# Mutational analysis of a nanobody against an Arm DNA-binding domain

The starting design is a 126-residue nanobody (VHH) that sets all three CDRs against a helix and neighbouring strands of its target, an Arm DNA-binding domain-containing protein from uncultured Alistipes sp. All structures and outcomes are predicted rather than measured, and real binding may differ.

Target, possibly one domain of the protein: MERKRFSVTYFLRKARTNKAGLTPILARITTNGVSKEIYIQCLVPADKWSQFKERATGKDKLCQQVNSYLDDYRAIGR

Starting design: EVQLVESGGGLVQPGGSLRLSCAASGRTVRLNMMAWFRQAPGQEREFVAGISPLGQIRLYADSVRGRFTNSRDNSKNTLYLQMNSLRAEDTAVYYCAAVRFLRTDSGRSESAYDYWGQGTLVTVSS

This is the structural model for those sequences.
């Protein structure tokens, strides 16, 4: 019996940057080799995002709220 | 699971204002988009307004833009709709909707939402 394997990767969709310069964050959820992308519906300036860390890098309230919401999504995937 | 309860509906004259509330209860952490839809008698249910988890994206139907403002208070798990300059065509049952995972790039479709309230009636009449 195979166990389900989950992974979650967060990334920016820079082509969808809005007029205020904010870029949407997506989650790529992979289950047993099949991936789905969902919109987190959180936005962040691209220059305040670390793809290595998959997190917002600022200490301002926006970045803190974004990172808190990303943590909630990662917990659901577990 | 998640339960949504609307309130604030009533009878109001044209040009008047109402504020609707939608209280979410149950497992409300991790709710994503929340929205208002409405259904007038004999009509299909239509999108009114939507709001993203952090309030950064606020969507409105063209028919209400500039008159309605939606907002949410995540500390109370409550969605609001401020309706100003009401018109007879705004008469409808207003529904609150929510989803945990938005599977599209837009929250304007009924099919994007998993949880629905029972509705609150707004009547705009002289």
């Amino acid at each position: 019996m195979e166990r389900k394997r989950f992974s979650v990767t967060y990334f920016l969709r820079k082509a969808r940057t809005n007029k205020a310069g904010l870029t949407p964050i997506l989650a790529r959820i992979t289950t047993n080799g099949v991936s789905k992308e969902i919109y987190i519906q959180c936005l962040v300036p691209a220059d305040k995002w670390s793809q290595f860390k998959e997190r917002a890098t600022g200490k301002d309230k926006l970045c803190q709220q974004v990172n808190s919401y990303l943590d909630d999504y990662r917990a659901i995937g577990r | 699971e998640v339960q949504l309860v609307e309130s604030g509906g009533g009878l109001v004259q044209p040009g008047g204002s109402l504020r609707l509330s939608c209280a979410a209860s149950g497992r409300t952490v991790r709710l994503n988009m929340m929205a208002w839809f409405r259904q007038a008698p004999g009509q299909e249910r239509e999108f009114v307004a939507g709001i993203s988890p952090l309030g950064q994206i606020r969507l409105y139907a063209d028919s209400v833009r500039g008159r309605f403002t939606n907002s949410r208070d995540n500390s109370k798990n409550t969605l609001y709709l401020q309706m100003n300059s009401l018109r007879a065509e705004d008469t409808a049952v207003y529904y609150c909707a929510a989803v945990r995972f938005l599977r599209t790039d837009s929250g304007r479709s009924e099919s994007a939402y998993d949880y629905w309230g029972q509705g609150t009636l707004v009547t705009v009449s002289s």

Numbering is sequential along each chain and follows no antibody scheme. In CDR1, Arg30 meets target Asp72, the Leu31 backbone hydrogen-bonds to target Tyr69, and Asn32 bonds to target Ile40 and Tyr73. CDR2 spans the target's Gln41 to Leu43 segment and its helical residues Gln65, Val66 and Tyr69. In CDR3, Phe101 lies against target Ile38, Tyr73 and Ile76, while Asp105 forms a salt bridge with target Arg16. Each trial is compared with the template, the best design so far.

## 1. T104D

Thr104 in CDR3 only grazes target Tyr39 and Gln41. Aspartate is predicted to be tolerated, without gain, and the template stays. Asp104 finds no stable partner, which may explain its neutrality, and binder Asn32 takes over from Leu31 in bonding to target Tyr69.

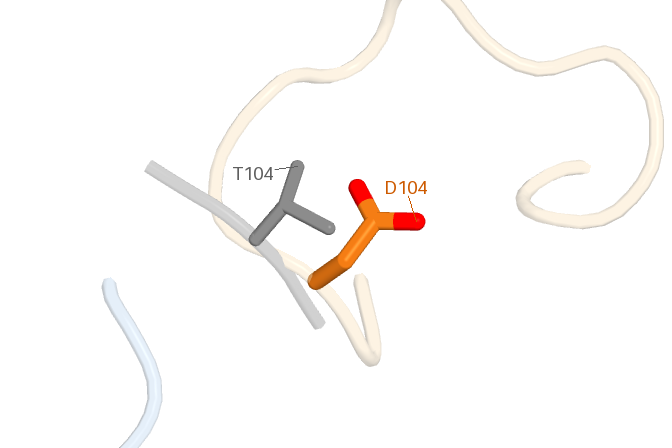
T104D, with the old side chain gray and the new one orange; target residues, blue in close-ups, are too distant to appear here. These views use one predicted model apiece and draw its polar contacts as dashes; the text follows the consensus of the predictions, so the two can differ.

## 2. L54K/Q56K

In CDR2, Leu54 contacts target Cys42, Gln65 and Val66, while Gln56 rests on target Leu43 and hydrogen-bonds to its backbone. The variant is predicted to bind far worse and cannot be placed reliably. Charged side chains probably suit this largely nonpolar patch poorly, although neither lysine can be blamed alone.

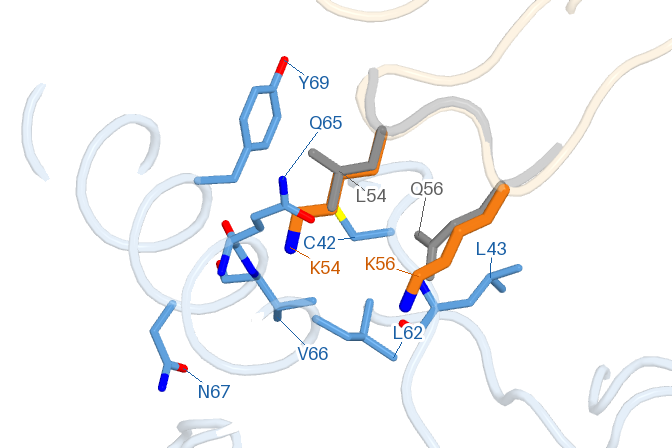
L54K/Q56K laid onto the template's pose, near target Cys42, Leu43, Gln65 and Val66.

## 3. P53F/Q56R

Binder Pro53 touches target Gln41 and Tyr69, and Gln56 engages target Leu43. This pair of mutations ranks far lower, with no dependable binding geometry. Losing proline may loosen CDR2, and arginine may fail to reproduce the glutamine's hydrogen bond.

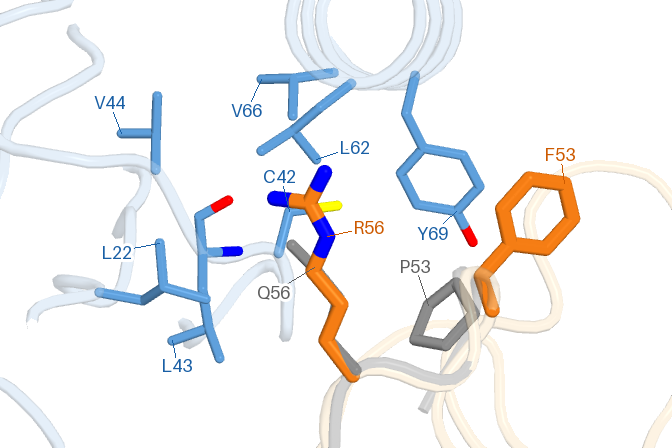
P53F/Q56R superposed on the template's pose, with target Leu22, Leu43, Val66 and Tyr69.

## 4. V29F/L31S

In CDR1, Val29 has no persistent target contact, and Leu31 bonds to target Tyr69 through its backbone. The variant is expected to be a stronger binder and becomes the template. Ser31 hydrogen-bonds to target Asp72, while Phe29 stays off the interface. Binder Arg30 and Pro53 lose their packing against target Asp72 and Gln41, respectively. A small hydroxyl group plausibly suits the acidic neighbour better than leucine, though Phe29 could contribute by shaping the loop.

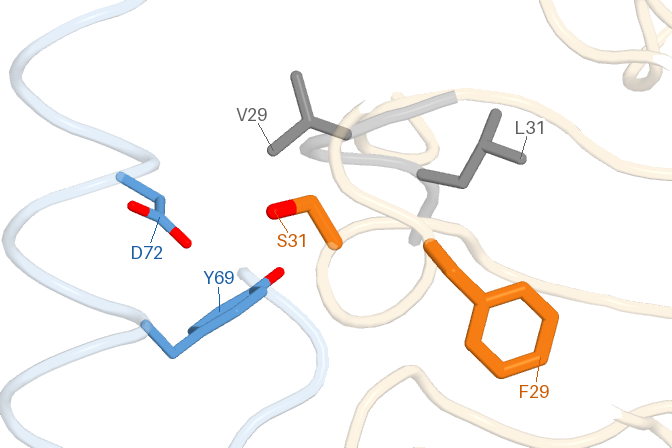
V29F/L31S with target Tyr69 and Asp72.

## 5. L102Y

Leu102 in CDR3 leans on target Gln41. With tyrosine the design ranks about the same, so leucine is retained. The ring only brushes target Ile38 and Tyr73, suggesting that its extra bulk is accommodated but adds little.

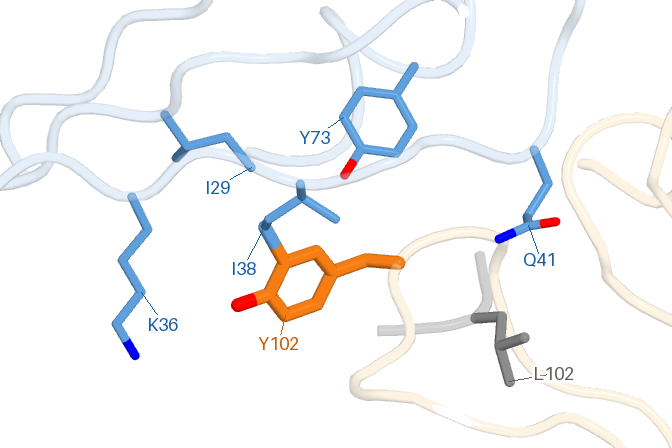
L102Y among target Ile38, Gln41 and Tyr73.

## 6. I57S/F101Y

Binder Ile57 covers target Gln41 and Leu43, and Phe101 sits against Tyr69, Tyr73 and Ile76 of the target helix. Together the mutations are predicted to be severely damaging, leaving the nanobody's placement uncertain. Both put hydroxyl groups at packing positions, where burying them may be costly.

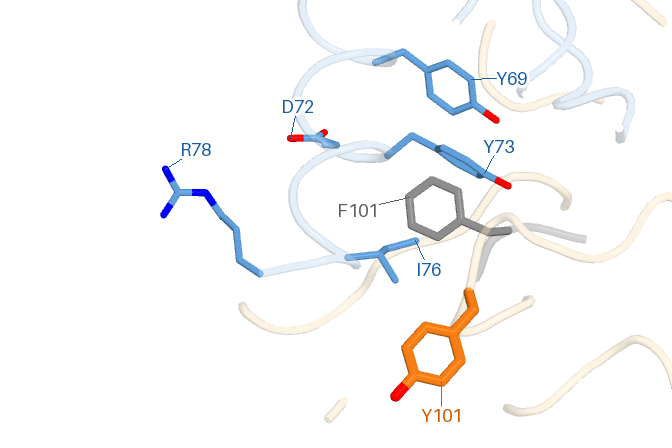
F101Y beside target Tyr69, Asp72, Tyr73 and Ile76.

## 7. P53M/L54N

On the template, Pro53 meets target Tyr69, and Leu54 meets target Gln65 and Val66. The double mutant ranks far worse, and no convincing complex emerges. A more flexible loop, a polar residue facing target Val66, or both could be responsible.

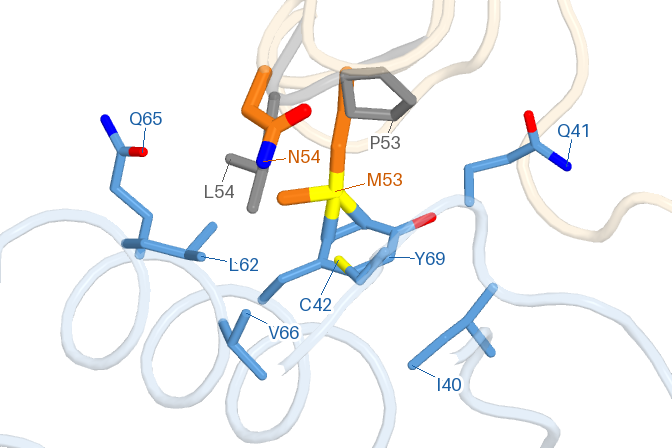
P53M/L54N with target Gln41, Gln65, Val66 and Tyr69.

## 8. S52L/L102Q

Binder Ser52 and Leu102 both reach target Gln41, the serine only lightly. This variant is expected to be a much weaker binder, and its contacts cannot be assigned with confidence. Leucine may crowd position 52, while glutamine may weaken packing at position 102.

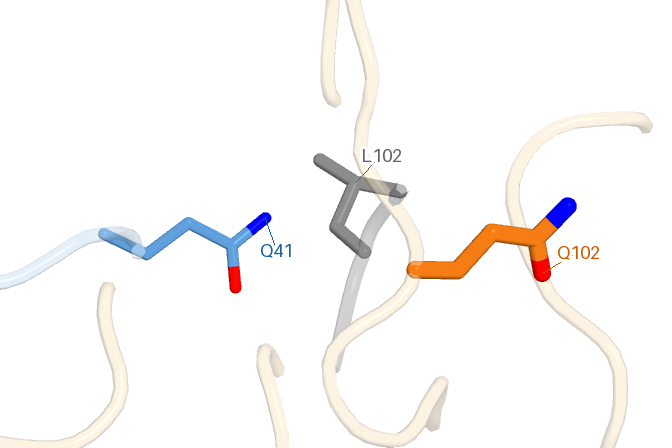
L102Q next to target Gln41.

## 9. P53R/R100Y

Pro53 in CDR2 lies against target Tyr69, whereas Arg100 in CDR3 just reaches target Ile76. The design ranks lower and lacks a well-defined pose. Its resemblance to the earlier Pro53 variants suggests that the compact, rigid ring matters, but each carries a second mutation.

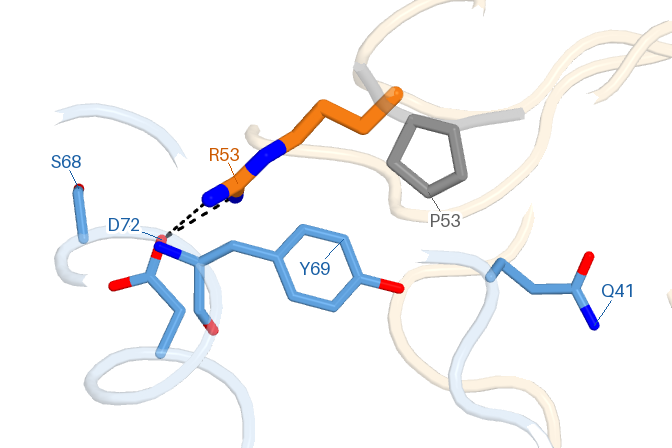
P53R near target Gln41, Tyr69 and Asp72.

## 10. S31D/L54Y

Binder Ser31 hydrogen-bonds to target Asp72, and Leu54 fits against target Gln65 and Val66. The mutant is predicted to bind much worse, with no trustworthy placement. Asp31 could repel target Asp72, and tyrosine may be too large for the leucine's site.

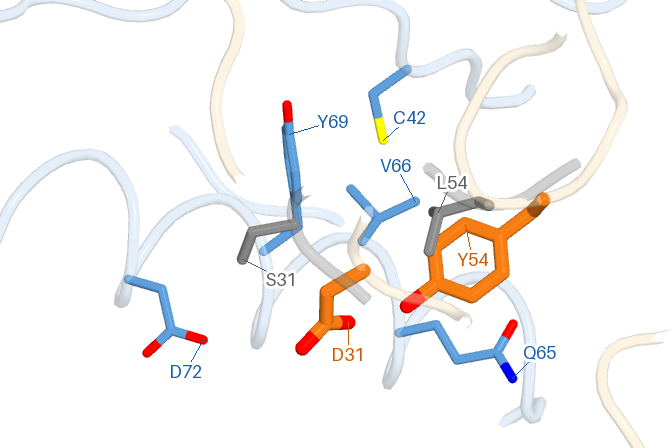
S31D/L54Y with target Gln65, Val66, Tyr69 and Asp72.

## 11. R103E/T104D

Neither Arg103 nor Thr104 of CDR3 holds a lasting target contact in the template. Replacing them is predicted to be advantageous, and both mutations are carried forward. Glu103 lies against target Ile38, Tyr73 and Arg78, hydrogen-bonding to the tyrosine and forming a salt bridge with the arginine. The Asp104 backbone bonds to target Gln41, which loses its packing with binder Ile57 and Leu102. Since T104D alone is neutral on the starting design, the charge reversal facing target Arg78 is the likelier source of the gain.

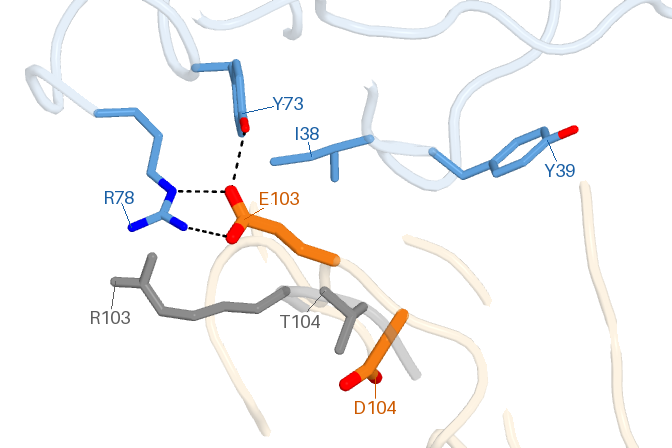
R103E/T104D with target Ile38, Tyr39, Tyr73 and Arg78.

## 12. R30F/S31L

Binder Arg30 now forms a salt bridge with target Asp72, while Ser31 only skims target Tyr69 and Asp72. The variant ranks worse. Its pose shifts, with Phe30 against target Asp72 and Ile76 and Leu31 disengaged. Binder Phe101 trades target Tyr69 and Asp72 for Arg78, and Glu103 leaves target Ile38. The added aromatic contact apparently fails to compensate for the lost charge pair and disturbed CDR3.

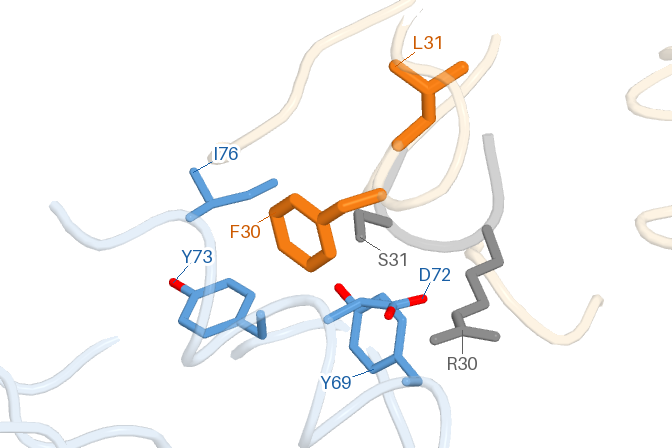
R30F/S31L, with the template laid onto the variant's pose, near target Tyr69, Asp72 and Ile76.

## 13. S52T

Ser52 in CDR2 makes only marginal contact with target Gln41. The threonine variant is predicted to bind better and becomes the template. Thr52 packs against Gln41, and binder Gln56 gains contact with target Leu22. One added methyl group probably fills a small gap, which the leucine of trial 8 may overfill.

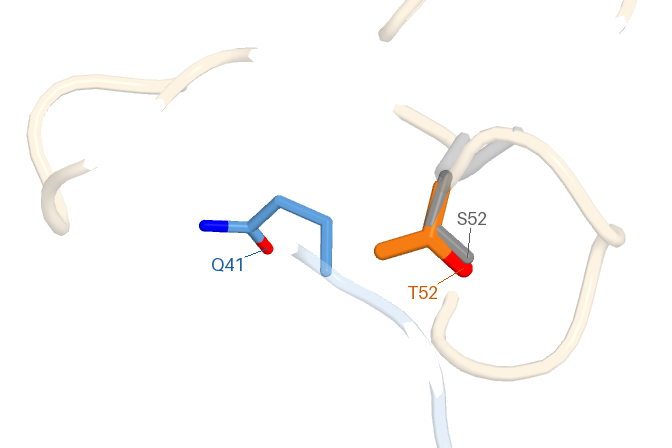
S52T beside target Gln41.

## 14. E103L

Binder Glu103 touches target Ile38, hydrogen-bonds to target Tyr73 and pairs with target Arg78. Leucine here is predicted to be highly damaging. It keeps the Ile38 contact but neither polar interaction, and binder Gln56 and Phe101 lose target Leu22 and Asp72, respectively. This single mutation points to the carboxylate as the valuable part of the residue.

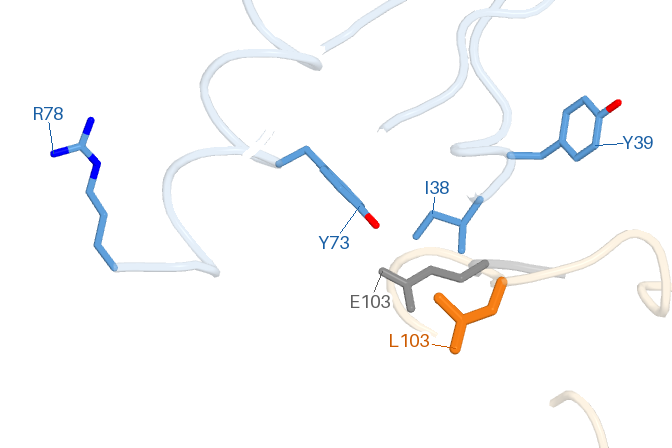
E103L with target Ile38, Tyr73 and Arg78.

## 15. R30Y/E103V

Binder Arg30 and Glu103 form salt bridges with target Asp72 and Arg78, respectively. With both replaced, the design ranks far lower. Tyr30 contacts and hydrogen-bonds to Asp72, but Val103 scarcely reaches target Lys36 and Ile38, and binder Phe101 loses target Tyr69 and Asp72. Given trial 14, removing the glutamate could explain much of the decline.

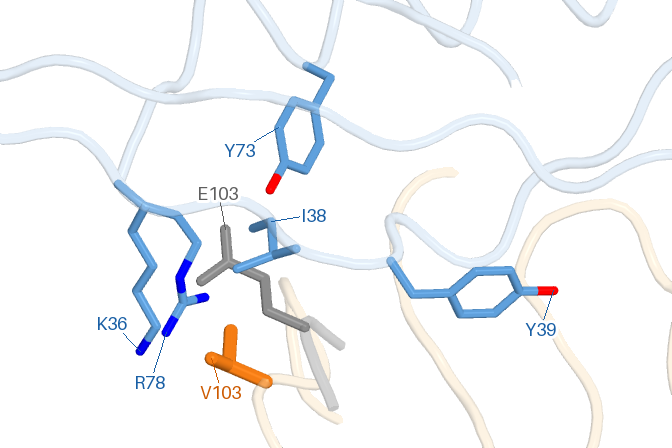
E103V near target Lys36, Ile38, Tyr73 and Arg78.

## 16. I57L

Ile57 in CDR2 rests on target Leu43. The leucine variant ranks higher and is adopted as the template. Leu57 keeps the same partner, while binder Gln56 loses target Leu22. The contacts do not explain the gain, though the different branching may fit better.

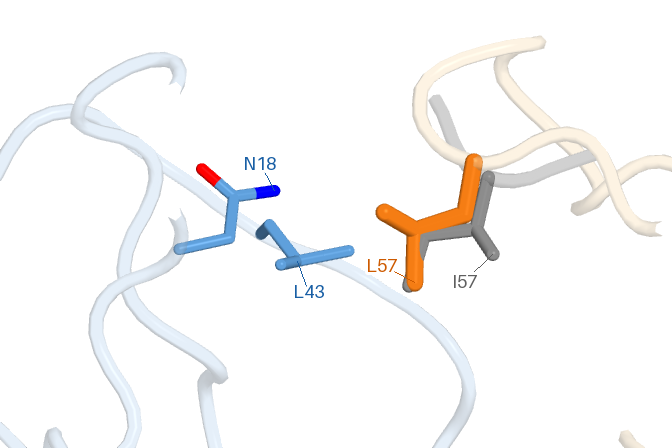
I57L with target Asn18 and Leu43.

## 17. R58I/E110A

Arg58 in CDR2 and Glu110 in CDR3 both lack stable target contacts. The variant is expected to be a far weaker binder. Neither new residue engages the target, yet the salt bridge from binder Glu103 to target Arg78 disappears. One or both original residues may therefore support the loop conformation.

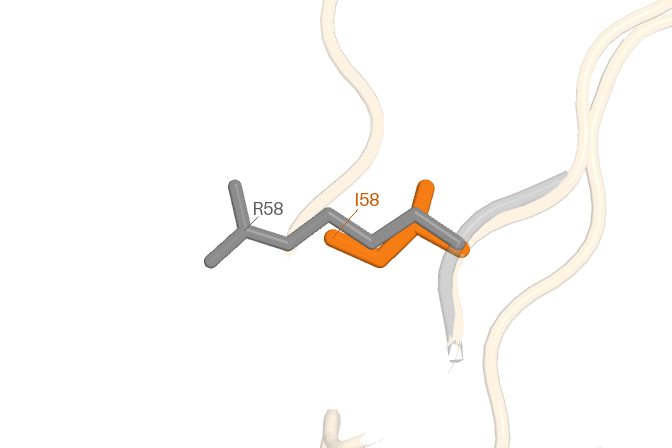
R58I, with no target residue near enough to draw.

## The final design and the target's preferences

The best design is that of trial 16, carrying V29F/L31S/S52T/I57L/R103E/T104D. It ranks far better than the starting design, and its interface is predicted with confidence.

Final sequence: EVQLVESGGGLVQPGGSLRLSCAASGRTFRSNMMAWFRQAPGQEREFVAGITPLGQLRLYADSVRGRFTNSRDNSKNTLYLQMNSLRAEDTAVYYCAAVRFLEDDSGRSESAYDYWGQGTLVTVSS

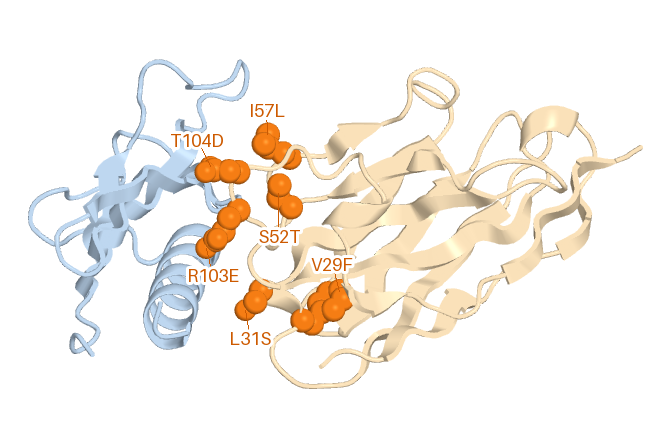
The final complex, with the target pale blue, the binder pale orange and side chains that differ from the start as orange spheres.

The predictions favor a closely fitted nonpolar core with complementary charges beside it. The clearest preference is for glutamate at binder position 103, engaging target Tyr73 and Arg78. Binder Arg30 supplies another charge pair with target Asp72, next to a small, polar Ser31. Binder Asp104 hydrogen-bonds to the backbone of target Tyr39, and the Asp105 backbone to target Gln41.

In the core, the favored designs keep Phe101 on the target helix, Pro53 against target Tyr69, Leu54 against target Val66, and Gln56 bonded to the backbone of target Leu43, although the evidence for these comes from paired mutations. Single mutations support threonine at position 52 and leucine at 57.

The predictions disfavor a nonpolar residue at 103 and, less specifically, added charge or substantial bulk at 52 to 56 or added polarity at 54, 57 and 101. They also favor retaining binder Arg58 and Glu110, even though neither holds the target directly.